# A helical minibinder against a Fodinibius NTE family protein

A phenylalanine on a loop of the target, an NTE family protein from Fodinibius, lies at the heart of this site, where both helices of a 65-residue minibinder meet it. Nothing here is measured in a lab: the structures are predicted, and each effect is judged by computation.

Target sequence: MAEQNRKIALVLSGGGAKGAFQVGVLDIFCERGYEFDVVSGVSVGALNGAMIATRQFTELQKLWRTIRKEDILRSHSLGEVIKQFVLYKIGIADPPRGLNNLTPLKRLLSNHLFGKEVRIPFHFGFVPLESGHYVNATIRREGHRIDEDDILRILASSAIPFQFEPVDFYDQTLVDGGIRHISPIAQVLPYNPDEIVILPTKPLDGRQEEAEVNDILQIGKRSIDVMLDEIFIEDIQRFVQINRLVGQASRQGVTLKKPDNTLYRHINATIVAPTQILGDSLDFGEGVLQDRYDRGQQRAREVLKRSGANNEITF

Starting binder: SVTEEEVDLLFGYFYASVEGWGRRASRRLRRRGEDEAIPDVLELVARMRERLSRQQERVKRLVRS

Here is the predicted structure of the unmutated complex.
Amino acid sequence: MAEQNRKIALVLSGGGAKGAFQVGVLDIFCERGYEFDVVSGVSVGALNGAMIATRQFTELQKLWRTIRKEDILRSHSLGEVIKQFVLYKIGIADPPRGLNNLTPLKRLLSNHLFGKEVRIPFHFGFVPLESGHYVNATIRREGHRIDEDDILRILASSAIPFQFEPVDFYDQTLVDGGIRHISPIAQVLPYNPDEIVILPTKPLDGRQEEAEVNDILQIGKRSIDVMLDEIFIEDIQRFVQINRLVGQASRQGVTLKKPDNTLYRHINATIVAPTQILGDSLDFGEGVLQDRYDRGQQRAREVLKRSGANNEITF
Amino acid sequence: SVTEEEVDLLFGYFYASVEGWGRRASRRLRRRGEDEAIPDVLELVARMRERLSRQQERVKRLVRS
Repeated sequence: MAEQNRKIALVLSGGGAKGAFQVGVLDIFCERGYEFDVVSGVSVGALNGAMIATRQFTELQKLWRTIRKEDILRSHSLGEVIKQFVLYKIGIADPPRGLNNLTPLKRLLSNHLFGKEVRIPFHFGFVPLESGHYVNATIRREGHRIDEDDILRILASSAIPFQFEPVDFYDQTLVDGGIRHISPIAQVLPYNPDEIVILPTKPLDGRQEEAEVNDILQIGKRSIDVMLDEIFIEDIQRFVQINRLVGQASRQGVTLKKPDNTLYRHINATIVAPTQILGDSLDFGEGVLQDRYDRGQQRAREVLKRSGANNEITF
Repeated sequence: SVTEEEVDLLFGYFYASVEGWGRRASRRLRRRGEDEAIPDVLELVARMRERLSRQQERVKRLVRS
């Protein structure tokens, strides 16, 4: 009897340079023969997800070994921030656009993704300020090759408000989708996966990093990161709670309905989160990235040892 | 080392940024004759300001201690 072909979804959170943890996890999953059929990503998770969707995992590993902060962003100095704000307050300058510029990341995305063929559905998202509504962007594998518009939309998924300048896209101003409390988990559910693999970059207990920074710009950047990361952790916790209730109901022969009258379906889930805080999302130090990668590998091995013993959700 | 005044300056910069985005988006909507969408833009700006305000208070508590 032929083995059944399992459909596996991958969900990748944001977290800037903490995305190295995700690549470490994925190395072990690939070693264990995992193949993903759909991927959803937020911010750095959209970069990692795009590389998975275009079958470039080896290149993704190489990227994270050499990536530096200047490959992602160009920061305004404290002096530039003060000058821009003062000039704005006295009516001379336009309002400031954000602490950092993403032109380096646009270049990096173009170099790795332009012209590449998408092999599985890839979901990501952004918010056009002119509509205020989340856009669930999808790039499908129907022989599609990533073009410049796709690059700009993927870049917009990383344009965290205040931290980064918005992305201009035709007559729209695009920002990161996290401001609308969007669930990247929900993006993969319509595919009816047999398993969903979720890779957060923060511990699931909601622990916050204690920030004793002496640099006001670092405090600002971190405050924005905390604001957005809390939303994703809450999304995972809600998914776990609902999935457990659905599993209990199903074992008792009860079927639960969504508000749109479609049925809830129990999904086997594997969540690979760090057990300790990974640190600053903008710390691209070589030793730091390597440590995050190694911790990702270790966590993946630990979680995968337990997956066969728990038929519902594995941590 | 970091003072409450510096925190207020930084968050003032963030408030100015979100107000600027709102004005630019509203201007684009007016040019397109889509004025009915402007209240939604302003609500989004208000939500972002509220989130910033909560973070500003959190940071100010941190620097007081």

That phenylalanine is F162, and the binder surrounds it with F14, V18 and W21 from helix 1 and M48 and L52 from helix 2. The early turns of helix 1 cover hydrophobic target residues, including F85 and I216, while its far end brings arginines to the target's acidic E130, D168 and D171. Helix 2 runs past target I179 and M227. The starting binder is the first running best.

## The inward faces of the two helices

Variant 1 carries A25L in helix 1, and the modelled interface deteriorates. Leucine touches target L129 and E130 just as alanine does, but binder R28, a turn away, loses its packing against target E130 and D171 and its salt bridge to D171. The added bulk probably displaces that arginine. A25 stays.

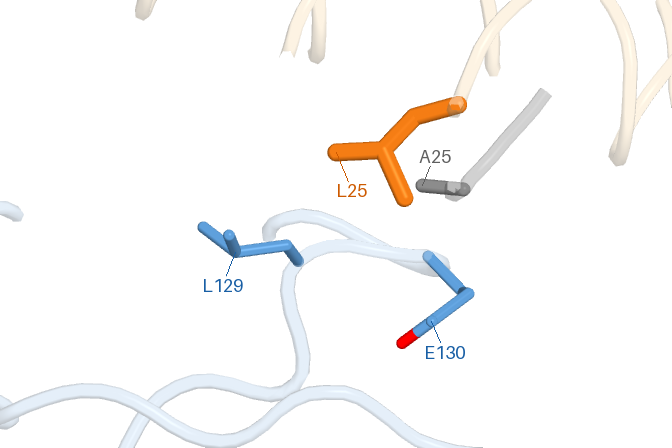
A25L beside target L129 and E130, with the old side chain in gray, the new one in orange and target residues in blue. The close-ups each come from a single predicted structure, whose polar contacts are dashed; the text counts only contacts that most of the models share.

With F14M in helix 1, variant 2 leaves the modelled interface essentially unchanged. Methionine keeps the ring's contacts with target L99, F162 and I224 and gives up G220. A flexible hydrophobic chain seems an adequate substitute, but without a gain the running best keeps F14.

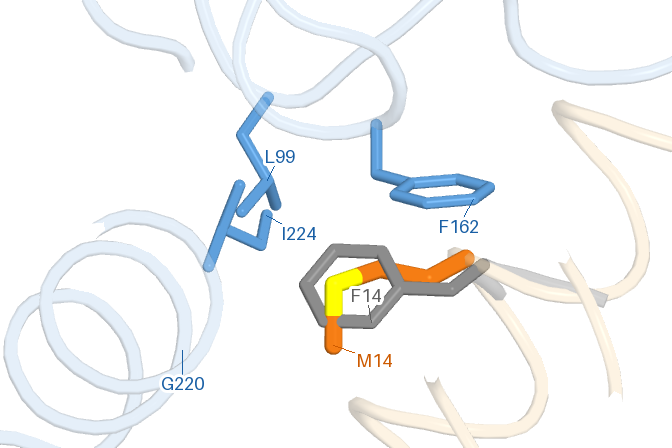
F14M among target L99, F162, G220 and I224.

Variant 3 makes R51Q in helix 2, and the modelled interface improves. Both side chains rest against target M227, so the benefit may come from removing a charge beside a nonpolar residue. Helix 1 also adjusts: binder S17 packs against target P96, and binder W21 gains target P95 and a hydrogen bond to the P96 backbone, although some hydrophobic contacts lapse. This becomes the running best.

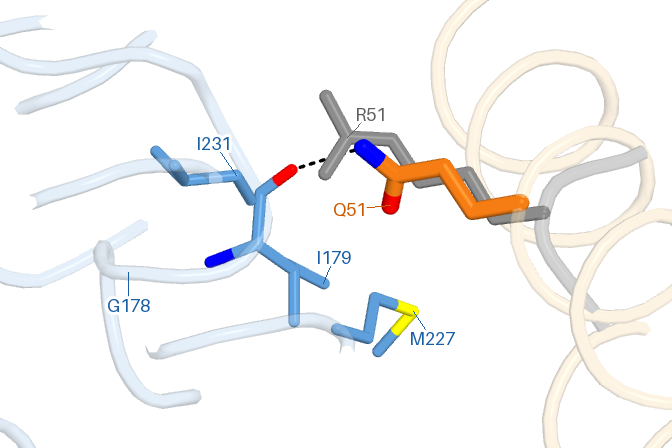
R51Q near target G178, I179, M227 and I231.

## Around the target's P96 loop

Variant 4 combines E6D, Y13R and L29F in helix 1 with Q51M in helix 2; the modelled interface deteriorates sharply. The binder can no longer be placed reliably, so there are no new contacts to read. In the running best, Y13 lies against target V81, F85, P96 and G98 and hydrogen bonds to Q84 and the G98 backbone. Trading that ring for a charged chain is a plausible cause, though the mutations cannot be separated. None is kept.

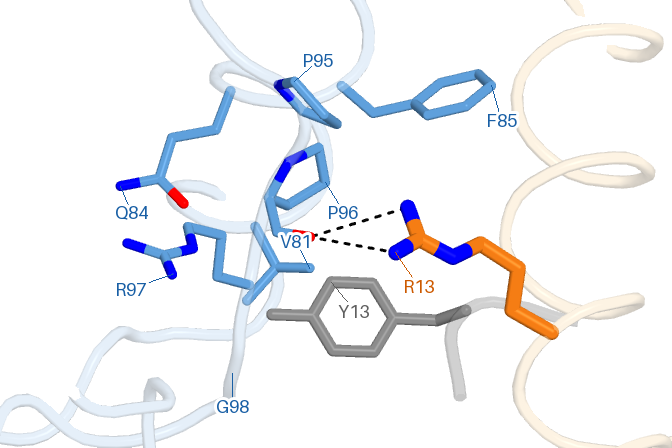
Y13R with target V81, Q84, F85 and the loop from P95 to G98.

The mutations in variant 5 are S17A and W21Y in helix 1 and E43D and R47W in helix 2, and together they improve the modelled interface. A17 still touches target P96, without serine's hydrogen bond. Y21 trades tryptophan's hydrogen bond to the target P96 backbone for bonds to the backbones of R97 and F162, and it nestles among R97, L129, F162 and P166.

W47 lies against target I179, where arginine had put a positive charge near target R180. Binder position 43 has no lasting contact in either form, while binder E19 gains a hydrogen bond to target Y88. Better backbone bonding and less repulsion are both reasonable explanations, but neither is tested alone. All four mutations enter the running best.

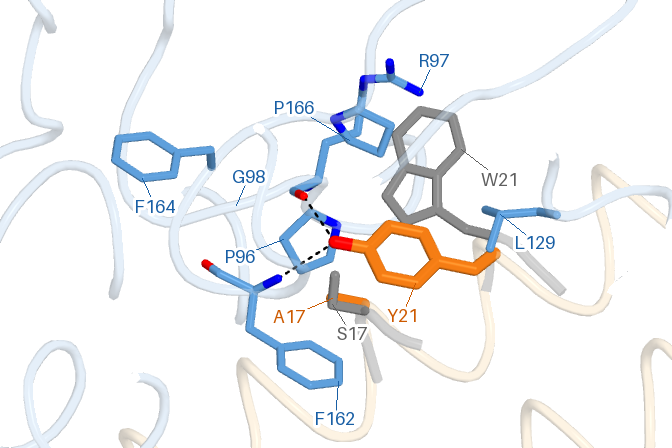
W21Y and S17A with target P96, R97, L129, F162 and P166.

Variant 6 introduces A16L, A17I and E19L in helix 1 and Q55I in helix 2, and the modelled interface deteriorates. L16 keeps alanine's target partners, F85, Y88 and P96. I17 extends to target R97, G98 and F162, and I55 adds target M227. However, L19 only grazes target Y88, with no hydrogen bond, and binder Y13 loses its hold on target G98. Larger side chains may crowd this loop at the expense of polar contacts. The set is dropped.

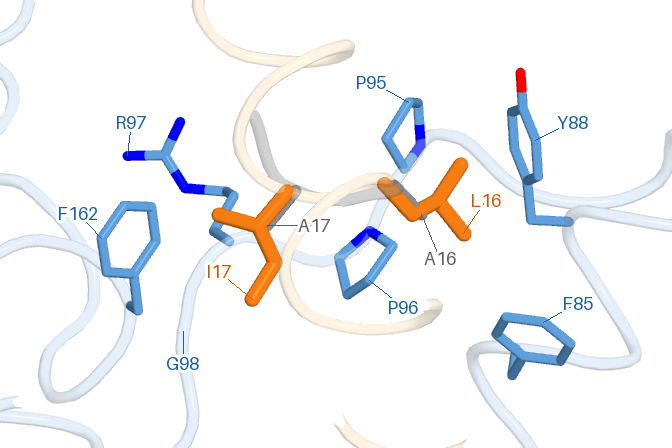
A16L and A17I facing target F85, Y88, P96, R97, G98 and F162.

## Along the target helix from I216 to M227

Under Q55F, the sole mutation of variant 7, the modelled interface deteriorates. Glutamine touches target S223, and the ring reaches M227 as well. Meanwhile binder F14 loses target I224 and binder M48 loses target P161, which suggests that a large, rigid ring disturbs the neighbouring core. Q55 remains.

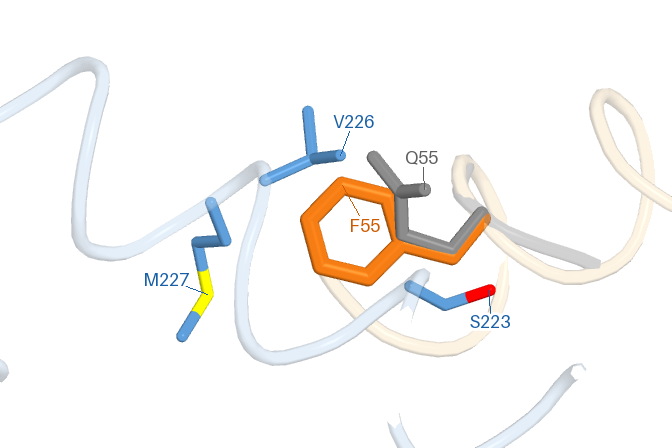
Q55F beside target S223, V226 and M227.

Variant 8 brings L10E, F14V and E19I to helix 1 and Q55V to helix 2. The modelled interface deteriorates severely, leaving no trustworthy placement of the binder. Beforehand, L10 covers target I216 and F14 fills the space among target L99, F162, G220 and I224. A carboxylate at the first site and a cavity at the second could both be costly, as could losing the hydrogen bond to target Y88. The running best stands.

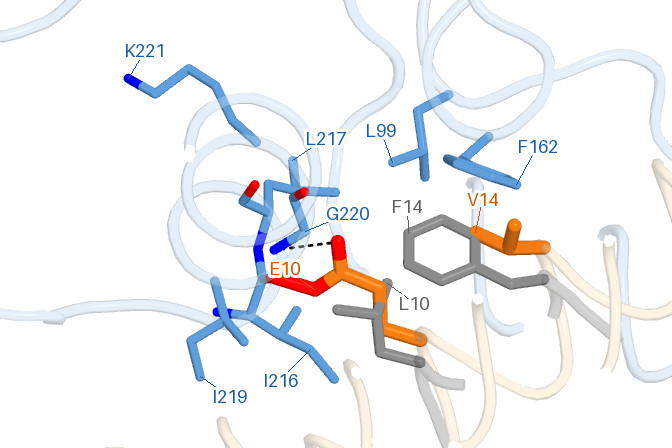
L10E and F14V with target L99, F162, I216, L217 and G220.

## The E130 loop and the flank of helix 2

Variant 9 tries A25I, and the modelled interface deteriorates. Isoleucine finds only alanine's target partners, L129 and E130. Binder Y21 loses its packing against target F162, and binder R28 its packing against target E130 and D171; a new salt bridge from binder D43 to target R180 does not compensate. As with leucine, bulk here appears to unsettle the neighbours, and the mutation is discarded.

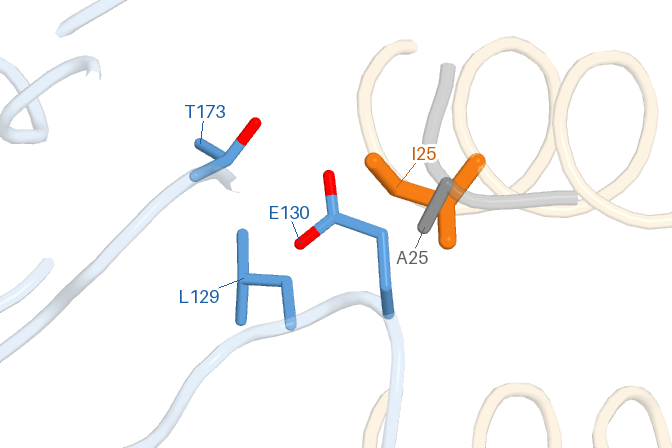
A25I next to target L129, E130 and T173.

In variant 10, L9F, L10K and E19Q in helix 1 accompany L44H in helix 2, and the modelled interface deteriorates drastically. The binder's position becomes too uncertain to assign contacts. The replaced leucines all cover largely nonpolar target surface: L9 at I82 and F85, L10 at I216, and L44 at L129, I179 and R180. Lysine and histidine probably suit such surfaces poorly, though no single mutation can be blamed. None carries forward.

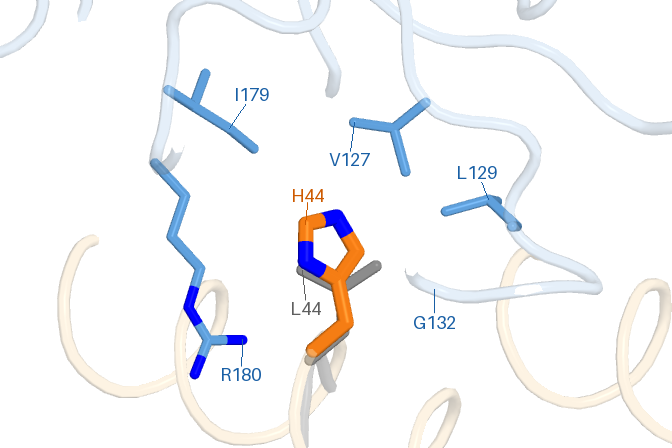
L44H among target V127, L129, G132, I179 and R180.

Q55I alone, variant 11, leaves the modelled interface about level. Isoleucine adds target M227 to the S223 contact, while binder E6 slips off target I216. It reaches the same residues as phenylalanine without the penalty, perhaps because it is smaller. The result also suggests that the decline in variant 6 involves its helix 1 mutations. The running best keeps glutamine.

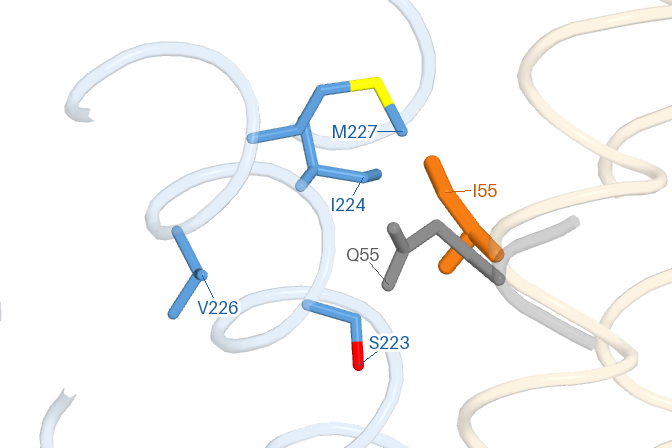
Q55I against target S223, I224, V226 and M227.

When variant 12 installs A25Y, the modelled interface deteriorates. Tyrosine still lies on target L129 and E130, and contacts appear elsewhere, including binder V41 with target S131. Yet binder Y21 stops packing against target R97 and F162, and binder F14 loses target I224. Leucine, isoleucine and tyrosine all fare worse than alanine, which points to limited room. A25 is retained.

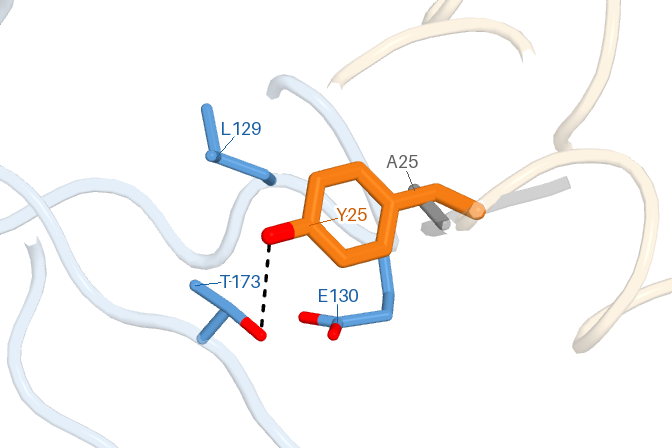
A25Y alongside target L129, E130 and T173.

## F162 and the acidic patch

Variant 13 makes V18A in helix 1, and the modelled interface improves. Alanine touches target F162 as valine does, but now binder A17 reaches that ring too, and binder Q55 gains target V226. Removing the branched side chain may let the helix settle closer, and alanine also favors helical structure. V18A joins the running best.

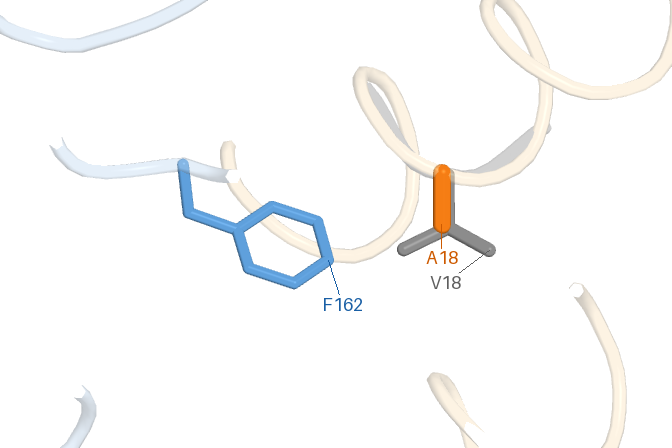
V18A beside target F162.

Variant 14 places R28M late in helix 1, and the modelled interface holds roughly steady. Methionine preserves the packing against target E130 and D171, but gives up the salt bridges to E130, D168 and D171 and the hydrogen bonds to T173 and the Q172 backbone. Binder R24 picks up a hydrogen bond to target T173. The charged network may contribute little net benefit, possibly because water competes for it. R28 stays.

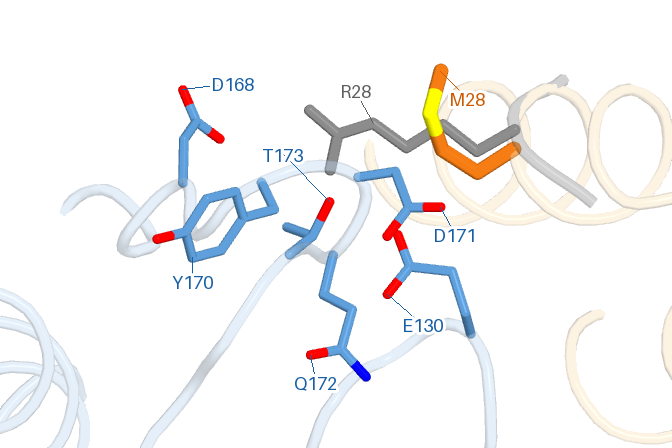
R28M with target E130, D168, Y170, D171, Q172 and T173.

## The whole interface

The overall best is variant 13, which carries S17A, V18A, W21Y, E43D, R47W and R51Q. Its modelled interface is greatly improved over the start and is predicted with confidence.

Final binder: SVTEEEVDLLFGYFYAAAEGYGRRASRRLRRRGEDEAIPDVLDLVAWMREQLSRQQERVKRLVRS

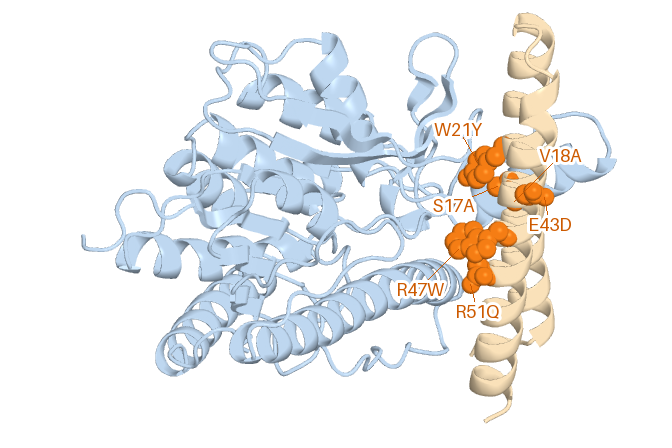
The final complex, with the target in pale blue, the binder in pale orange and side chains that differ from the start as orange spheres.

The predictions favor a binder that encloses target F162 closely, with a sizeable hydrophobic residue at 14 (phenylalanine or methionine), alanine at 18, and M48 and L52 opposite. The best model also sets Y13 and Y21 where they can both pack and hydrogen bond to target loop backbone, with a small A17 between them. Leucines at 9, 10 and 44 and tryptophan at 47 cover nonpolar surface. Support for these tyrosines, leucines, A17 and W47 comes from contacts and grouped mutations, and M48 and L52 are untested.

At binder position 51, the predictions prefer neutral glutamine to arginine. Position 55 accepts glutamine or isoleucine, and 28 arginine or methionine. They disfavor bulk at 25, phenylalanine at 55 and, less certainly, charge at 10 or 13 and larger residues at 16 and 17. Across this site, they favor side chains that fit without costing their neighbours contact with the target.